Biochemist: The target is a YbjN domain-containing protein from Sphingomonadaceae: MKKRYFLLGLGLALGTLASSVQAKDDKPCGANMVCASDPNTIVAALQKAGYKAKLGKDGVGDPEIDSAASGYSFSIYFYDCVEHKQCAAIQFYVSFEADPQNTEAFANKWNTDKRFLRARVNDKKELVFDHDVSTIGGLNQTNFADLLEWMASALNDVRAYLNPKK

The starting binder is a nanobody: QVQLQESGGGLVQAGGSLRLSCAASGRIDSSYVMGWFRQAPGTEREFVAAIPWSDRTTYYADSVKGRFTISIDKAKNTVYLQMNSLKPEDTAVYYCAAAENKHDVPGALYWGQGTQVTVSS

Predicted structure:
């Protein structure tokens, strides 16, 4: 049988024929929208809403933004990227160092009582809170600002949760 | 718990190819990112490549981009590193790693014991 010759393929040698990698967000970010595909729109929207924003790269070279709210530093990680660009989603993320109170039951109680941030404990006994948001189609400024209010409110709840009255 | 076992290292001439395998035992969470690191004597461990378990996005260090390909076979619970056009500076112990998230790859939760790759000139 004739193999599908396909090479033209040579320009496709980068992917195992490039057939496996397509951007989920293949449209330009609209004017005045907030998009993971253009990290500077997220930086600008954070700053406009009164939050600091430091754009950098994560451990594999995708965009990352460091910010803070409610007395905590948090990160925004970028997901569903192609070659570190055209990212389609963001994740709000904060983690806390290992502590004996960080049990699966502890995290599950949070997940039962709270919205927005999900909690989990990893094998190092660190407590992780995160929330994923799709930006396909772009978020408008009001929508993104409200997500930041949710994050700030959730971080206040995290403080109370980690430091309960005795 | 996840245990990682590398294989496929060895001696190869410059310009040659080698394929490393990393077999994982135990359940790999769909959120995990699998990676390869390498360390030559007297140096810090350096990032080589990574691939999330649940999607096909791949990441490479600049020094290996275009020459190395990372891939996974979920059915065999295995990660591969295809290394082509090998150079003497690729000589190192190669480690497989599993990280909780792509942003935590340097702080991986699990590491293999390593496999030696030696590229002769």
């Amino acid at each position: 049988m004739k193999k599908r010759y396909f090479l033209l393929g040579l320009g496709l040698a980068l992917g195992t024929l490039a057939s496996s990698v397509q951007a989920k967000d293949d449209k330009p970010c609209g004017a005045n929208m907030v998009c993971a595909s253009d990290p500077n729109t997220i930086v600008a929207a954070l700053q406009k809403a009164g939050y600091k924003a430091k754009l950098g790269k994560d451990g594999v070279g995708d965009p990352e933004i460091d910010s803070a709210a409610s007395g905590y530093s948090f990160s925004i990680y970028f997901y569903d990227c192609v070659e570190h660009k055209q990212c389609a989603a963001i994740q709000f993320y904060v983690s806390f160092e290992a502590d004996p109170q960080n049990t699966e039951a502890f995290a599950n109680k949070w997940n039962t009582d709270k919205r927005f941030l999900r909690a989990r404990v990893n094998d190092k006994k660190e407590l992780v809170f995160d929330h994923d948001v799709s930006t396909i189609g772009g978020l408008n400024q009001t929508n993104f600002a409200d997500l930041l209010e949710w994050m700030a409110s959730a971080l206040n709840d995290v403080r109370a949760y980690l430091n309960p009255k005795k | 718990q996840v245990q990682l076992q590398e294989s496929g290292g060895g001696l190869v001439q410059a310009g040659g190819s080698l394929r490393l395998s990393c077999a994982a035992s135990g359940r790999i969470d769909s959120s995990y990112v699998m990676g390869w690191f390498r360390q030559a004597p007297g140096t810090e461990r350096e990032f080589v490549a990574a691939i999330p378990w649940s999607d096909r996005t791949t990441y490479y260090a600049d020094s290996v981009k275009g020459r190395f390909t990372i891939s996974i076979d979920k059915a065999k619970n295995t990660v591969y590193l295809q290394m082509n056009s090998l150079k003497p500076e690729d000589t190192a112990v190669y480690y497989c790693a599993a990280a909780e998230n792509k942003h935590d790859v340097p702080g991986a939760l699990y590491w293999g014991q390593g496999t030696q790759v030696t590229v002769s000139s």

How does it sit?

Structural biologist: Mostly on CDR3. Numbering sequentially along each chain, its Lys102 forms salt bridges with target Asp58 and Asp62, His103 lies against target Tyr77 and Tyr93, and Glu100 pairs with target Arg120. These structures and all binding outcomes are model predictions, so experiments might disagree.

Biochemist: Does Y32D with N101G make it stickier?

Structural biologist: No, less sticky in the prediction. Binder Tyr32 originally grazes target Asp123, and Asn101 grazes target Tyr79, Tyr93 and Arg120. The mutant has no reliable pose; charge repulsion or a floppier CDR3 could be responsible.

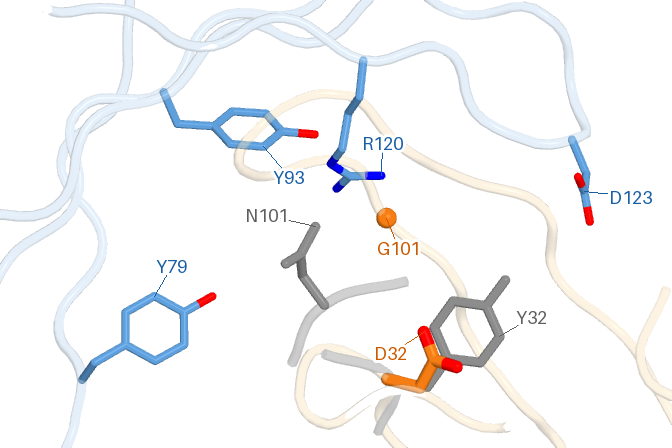
Y32D and N101G overlaid near target Tyr79, Tyr93, Arg120 and Asp123, with old side chains gray, new ones orange and target residues blue. In every panel, a dashed line is a polar contact in that particular model; a bond that most other predictions lack is treated as absent in the text.

Biochemist: Would E100N with G107Q be a stronger or weaker candidate?

Structural biologist: Weaker, the model suggests, and its placement is uncertain. Asparagine cannot keep Glu100's salt bridge to target Arg120, while glutamine adds bulk where Gly107 skims target Lys124.

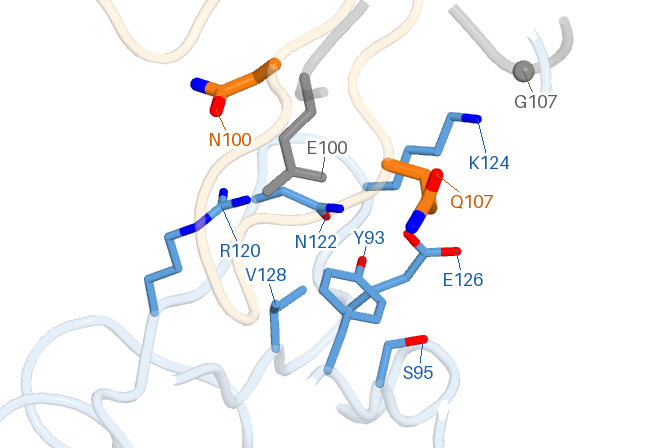
E100N and G107Q overlaid near target Arg120, Asn122 and Lys124.

Biochemist: Is E100W with H103V a downgrade?

Structural biologist: Yes, a predicted downgrade, without a dependable pose. It removes both the acid facing target Arg120 and the ring resting on the target's tyrosines, and either loss could matter.

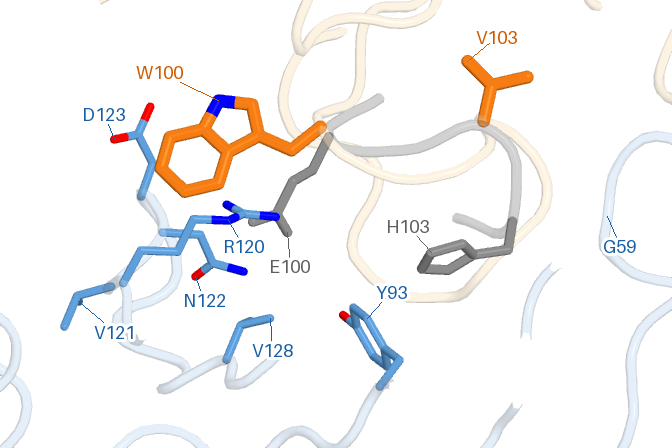
E100W and H103V overlaid near target Tyr93 and Arg120.

Biochemist: How does affinity respond to N101E, G107L and L109M?

Structural biologist: Predicted affinity falls. Binder Leu109 originally leans on target Lys124, while Asn101 and Gly107 make only glancing contacts. Larger residues may crowd the loop, but the new pose is too uncertain to tell.

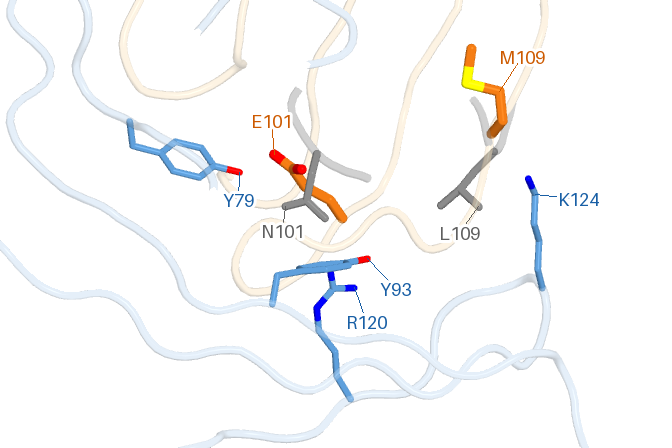
N101E and L109M overlaid near target Tyr93, Arg120 and Lys124.

Biochemist: Is Y59L with H103T deleterious?

Structural biologist: Yes, severely so as modelled, with no settled pose. Binder Tyr59 covers target Val60, and His103 meets target Asp58, Tyr77 and Tyr93. Smaller side chains probably cannot replace those broad ring surfaces.

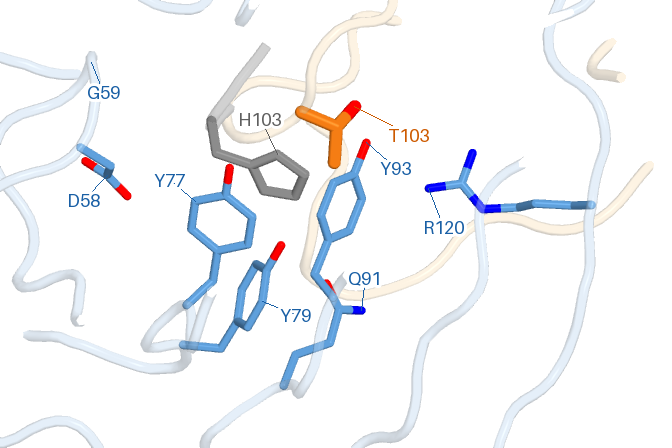
H103T with target Asp58, Tyr77 and Tyr93.

Biochemist: Rate Y32R, D55T and V105I together.

Structural biologist: Beneficial, by prediction, so this mutant becomes the template for further mutations. Arg32 turns a faint contact with target Asp123 into a salt bridge, Ile105 touches target Val60 less than valine does, and position 55 still has no steady partner. Binder Asp104 also gains a bridge to target Lys124, though Tyr110 loses its hydrogen bond to target Asp123. Charge pairing plausibly helps, but no single mutation can be credited.

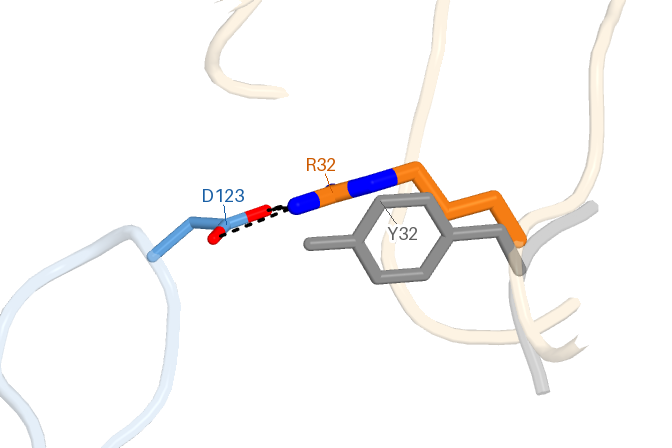
Y32R with target Asp123.

Biochemist: Does adding V33L and G107T make the template stickier?

Structural biologist: Yes, stickier as computed, and both carry forward. Leu33 just reaches target Val60, while Thr107 trades a backbone hydrogen bond to target Lys124 for a light touch. The binder shifts, and its Lys102 and His103 gain backbone hydrogen bonds with target Gly59, which may explain the gain.

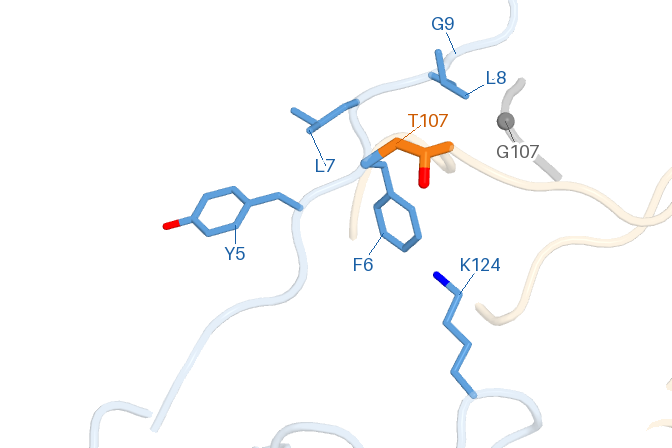
G107T near target Lys124, with the earlier binder overlaid on the new pose.

Biochemist: Is R56G a stronger or weaker candidate?

Structural biologist: Weaker, it seems from the model. Binder Arg56 only brushes target Lys24, and glycine has no steady contact. However, the pose moves, and binder Tyr59 loses the contacts it makes with target Asp62 and His84 in the template, suggesting an indirect cost.

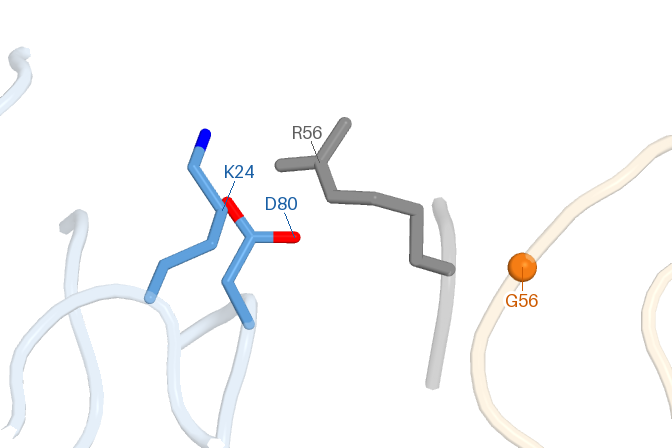
R56G with target Lys24 and Asp80.

Biochemist: Should R56N with I105M count as a downgrade?

Structural biologist: Yes, a computed downgrade. Asn56 grazes target Val21 instead of Lys24, and Met105 settles against target Val60. But hydrogen bonds from binder Tyr59 to target Asp62 and binder Lys102 to target Gly59 disappear, perhaps outweighing the added packing.

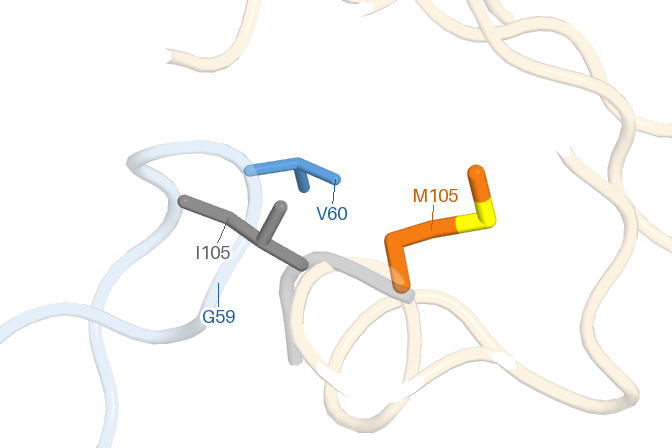
I105M with target Gly59 and Val60.

Biochemist: Describe the effect of S31R, N101G and Y110L.

Structural biologist: Predicted affinity falls sharply, and no trustworthy pose emerges. Leucine lacks the hydroxyl of Tyr110, which again hydrogen-bonds to target Asp123 in this template. Arg31 could repel target Arg120, and Gly101 may loosen the loop.

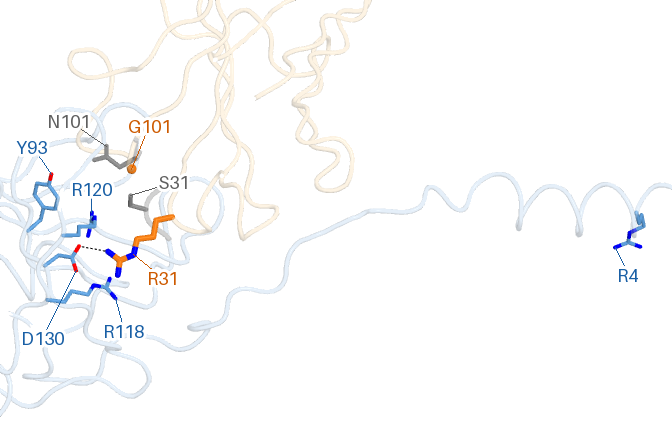
S31R and N101G with target Tyr93, Arg118 and Arg120.

Biochemist: Are R32S, T107N and L109S deleterious together?

Structural biologist: Yes, strongly deleterious in the model. Ser32 gives up the salt bridge to target Asp123, and the shifted binder loses hydrogen bonds to target Asp62 and Gly59. Asn107's backbone bond to target Lys124 and Ser109's faint contacts apparently cannot compensate.

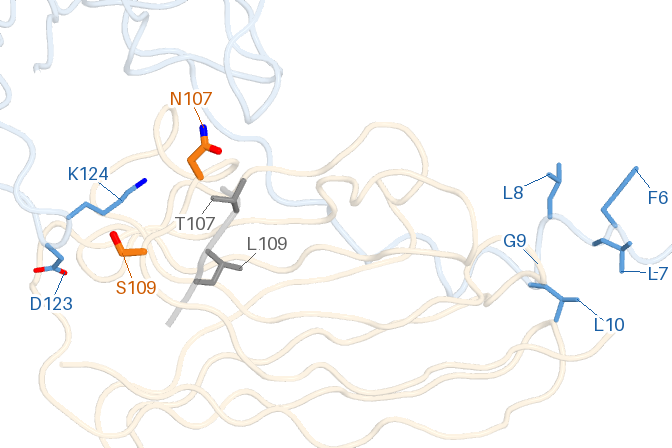
T107N and L109S with target Asp123 and Lys124.

Biochemist: How do you rate R56G, I105V and T107S?

Structural biologist: Very harmful, by prediction. Val105 sits closer against target Gly59, and Ser107's backbone bonds to target Lys124. Yet binder Tyr59 loses its hydrogen bond to target Asp62 and contact with His84, as with R56G alone. Binder Lys102 also loses its backbone bond, possibly adding to the cost.

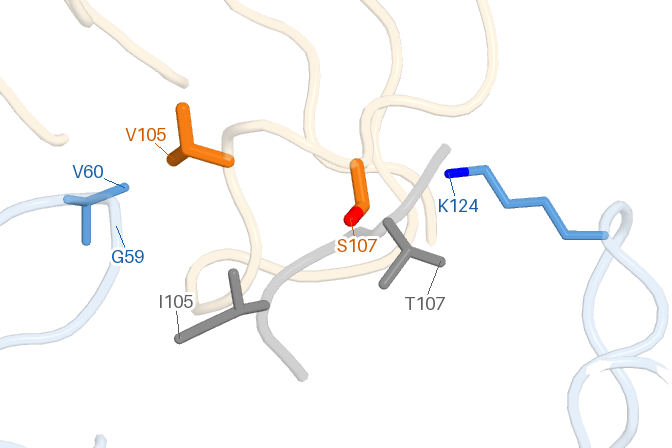
I105V and T107S overlaid near target Gly59, Val60 and Lys124.

Biochemist: Do R56P, E100Y and T107V make it stickier?

Structural biologist: No, it is predicted to be far less sticky and cannot be placed reliably. In the template, Glu100 hydrogen-bonds to target Asn122, while the other two residues make marginal contacts. Tyrosine may fit that polar spot poorly, and proline may distort CDR2.

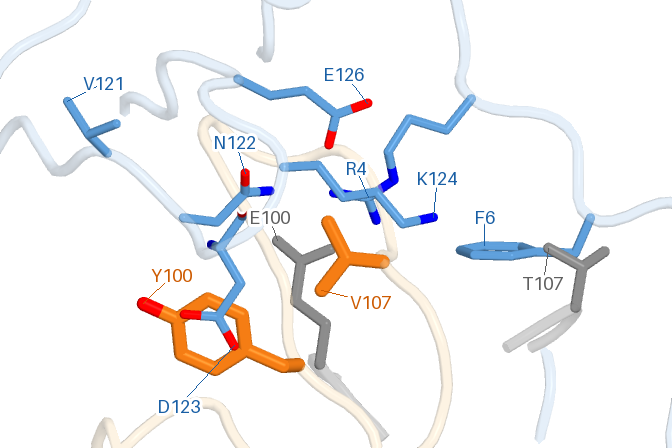
E100Y and T107V overlaid near target Asn122, Asp123 and Lys124.

Biochemist: Would K102L with Y110L be stronger or weaker?

Structural biologist: Much weaker as modelled, with no convincing pose. Leucines can replace neither Lys102's salt bridges to target Asp58 and Asp62 nor Tyr110's hydrogen bond to target Asp123. These acidic sites probably need polar partners.

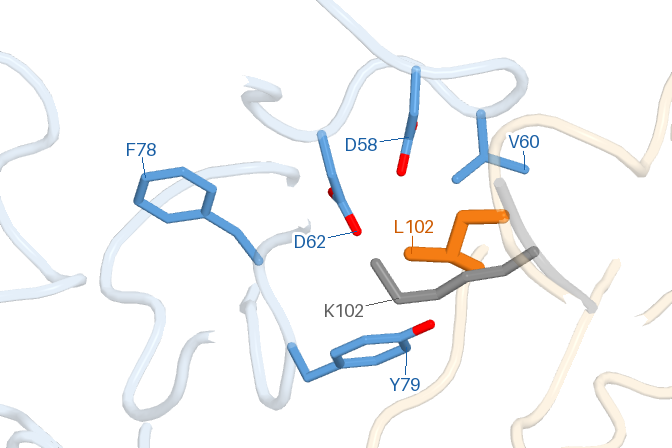
K102L with target Asp58, Asp62 and Tyr79.

Biochemist: Is N101Q a downgrade from the template?

Structural biologist: Yes, a large predicted downgrade. Asn101 hardly meets target Tyr93, whereas the longer glutamine hydrogen-bonds to target Tyr79, Gln91 and Asp130. But the pose shifts, and binder Tyr59 leaves target Asp62 and His84. The new bonds seem to come at the expense of the overall fit.

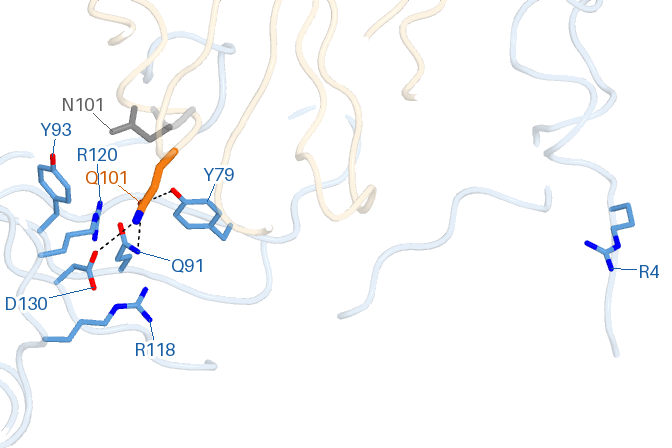
N101Q with target Tyr79, Gln91 and Asp130.

Biochemist: What happens to affinity with R56W, K102Y and T107V?

Structural biologist: Predicted affinity drops steeply, leaving the pose unresolved. Losing Lys102's charge between target Asp58 and Asp62 is a likely cause, though the other two mutations may contribute.

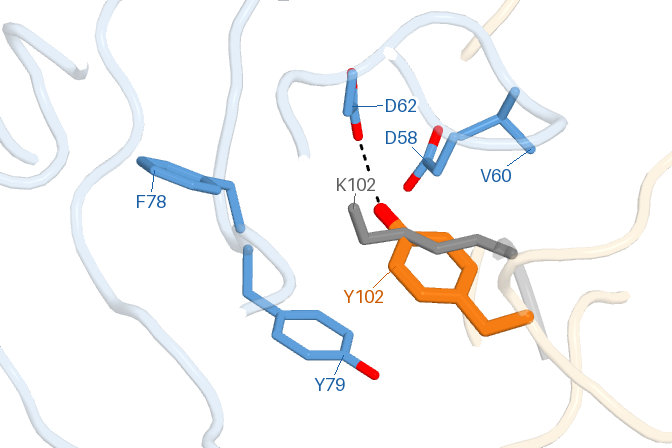
K102Y with target Asp58, Val60 and Asp62.

Biochemist: Is T57S deleterious?

Structural biologist: No, it is predicted to be highly advantageous, and it joins the template. Serine keeps threonine's hydrogen bond to the backbone of target Cys81, while a shift brings binder Pro106 against target Gly59. Shedding a methyl group may let CDR2 settle better, but the contacts hardly explain so large a gain.

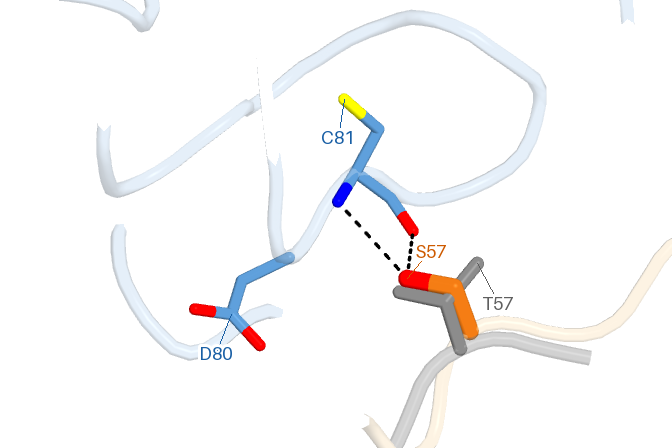
T57S with target Asp80 and Cys81.

Biochemist: Rate D104E with L109G.

Structural biologist: Very harmful, the prediction suggests. Glu104 merely skims target Gly59, as aspartate does, while Gly109 loses leucine's packing against target Lys124. The binder moves, and its Ser57 and Tyr59 lose their hydrogen bonds, so the disturbance seems to reach CDR2.

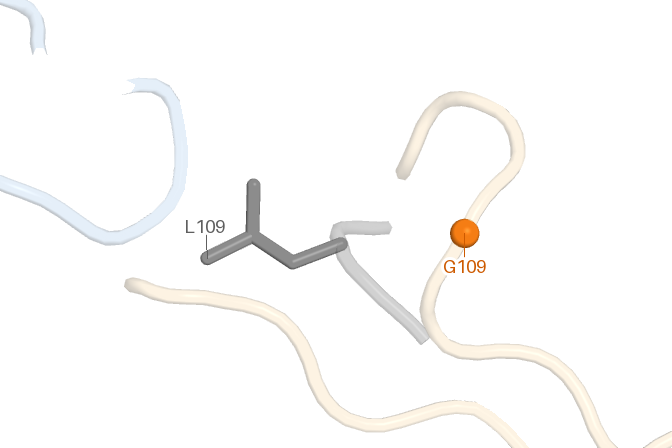
L109G, with the earlier binder overlaid and no target residue close enough to draw.

Biochemist: Which design comes out best overall?

Structural biologist: The one carrying Y32R, V33L, D55T, T57S, V105I and G107T. It has a confidently modelled interface and is predicted to bind far better than the start: QVQLQESGGGLVQAGGSLRLSCAASGRIDSSRLMGWFRQAPGTEREFVAAIPWSTRSTYYADSVKGRFTISIDKAKNTVYLQMNSLKPEDTAVYYCAAAENKHDIPTALYWGQGTQVTVSS

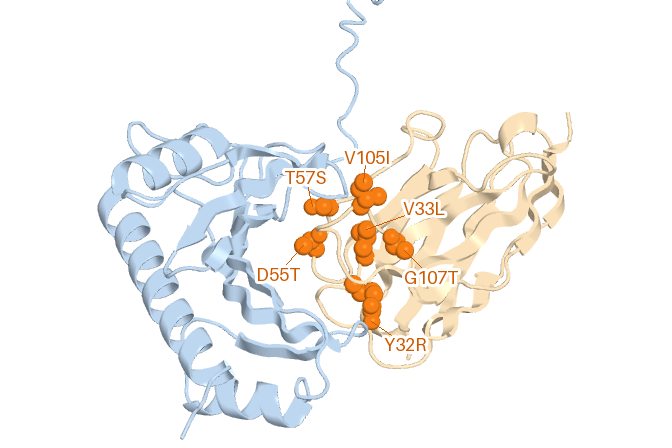
The final complex, with the target pale blue, the binder pale orange and mutated side chains as orange spheres.

Biochemist: So what does this target want from a binder?

Structural biologist: The predictions favor complementary charges: binder Lys102 between target Asp58 and Asp62, Arg32 beside target Asp123, and Glu100 facing target Arg120. They also favor rings that can hydrogen-bond, with binder His103 among the target's tyrosines, Tyr59 at target Val60, Asp62 and His84, and Tyr110 at target Asp123. A small hydroxyl side chain suits binder position 57, and leucine at 109 supplies packing against target Lys124. Most of these preferences are inferred from combined mutations.

They disfavor removing those charges or rings, putting glycine at binder position 56, and lengthening Asn101. Even lightly contacting residues appear to steer the pose, and every mutant that shifts it at the cost of Tyr59's hydrogen bond to target Asp62 is predicted to bind worse, whatever contacts it gains.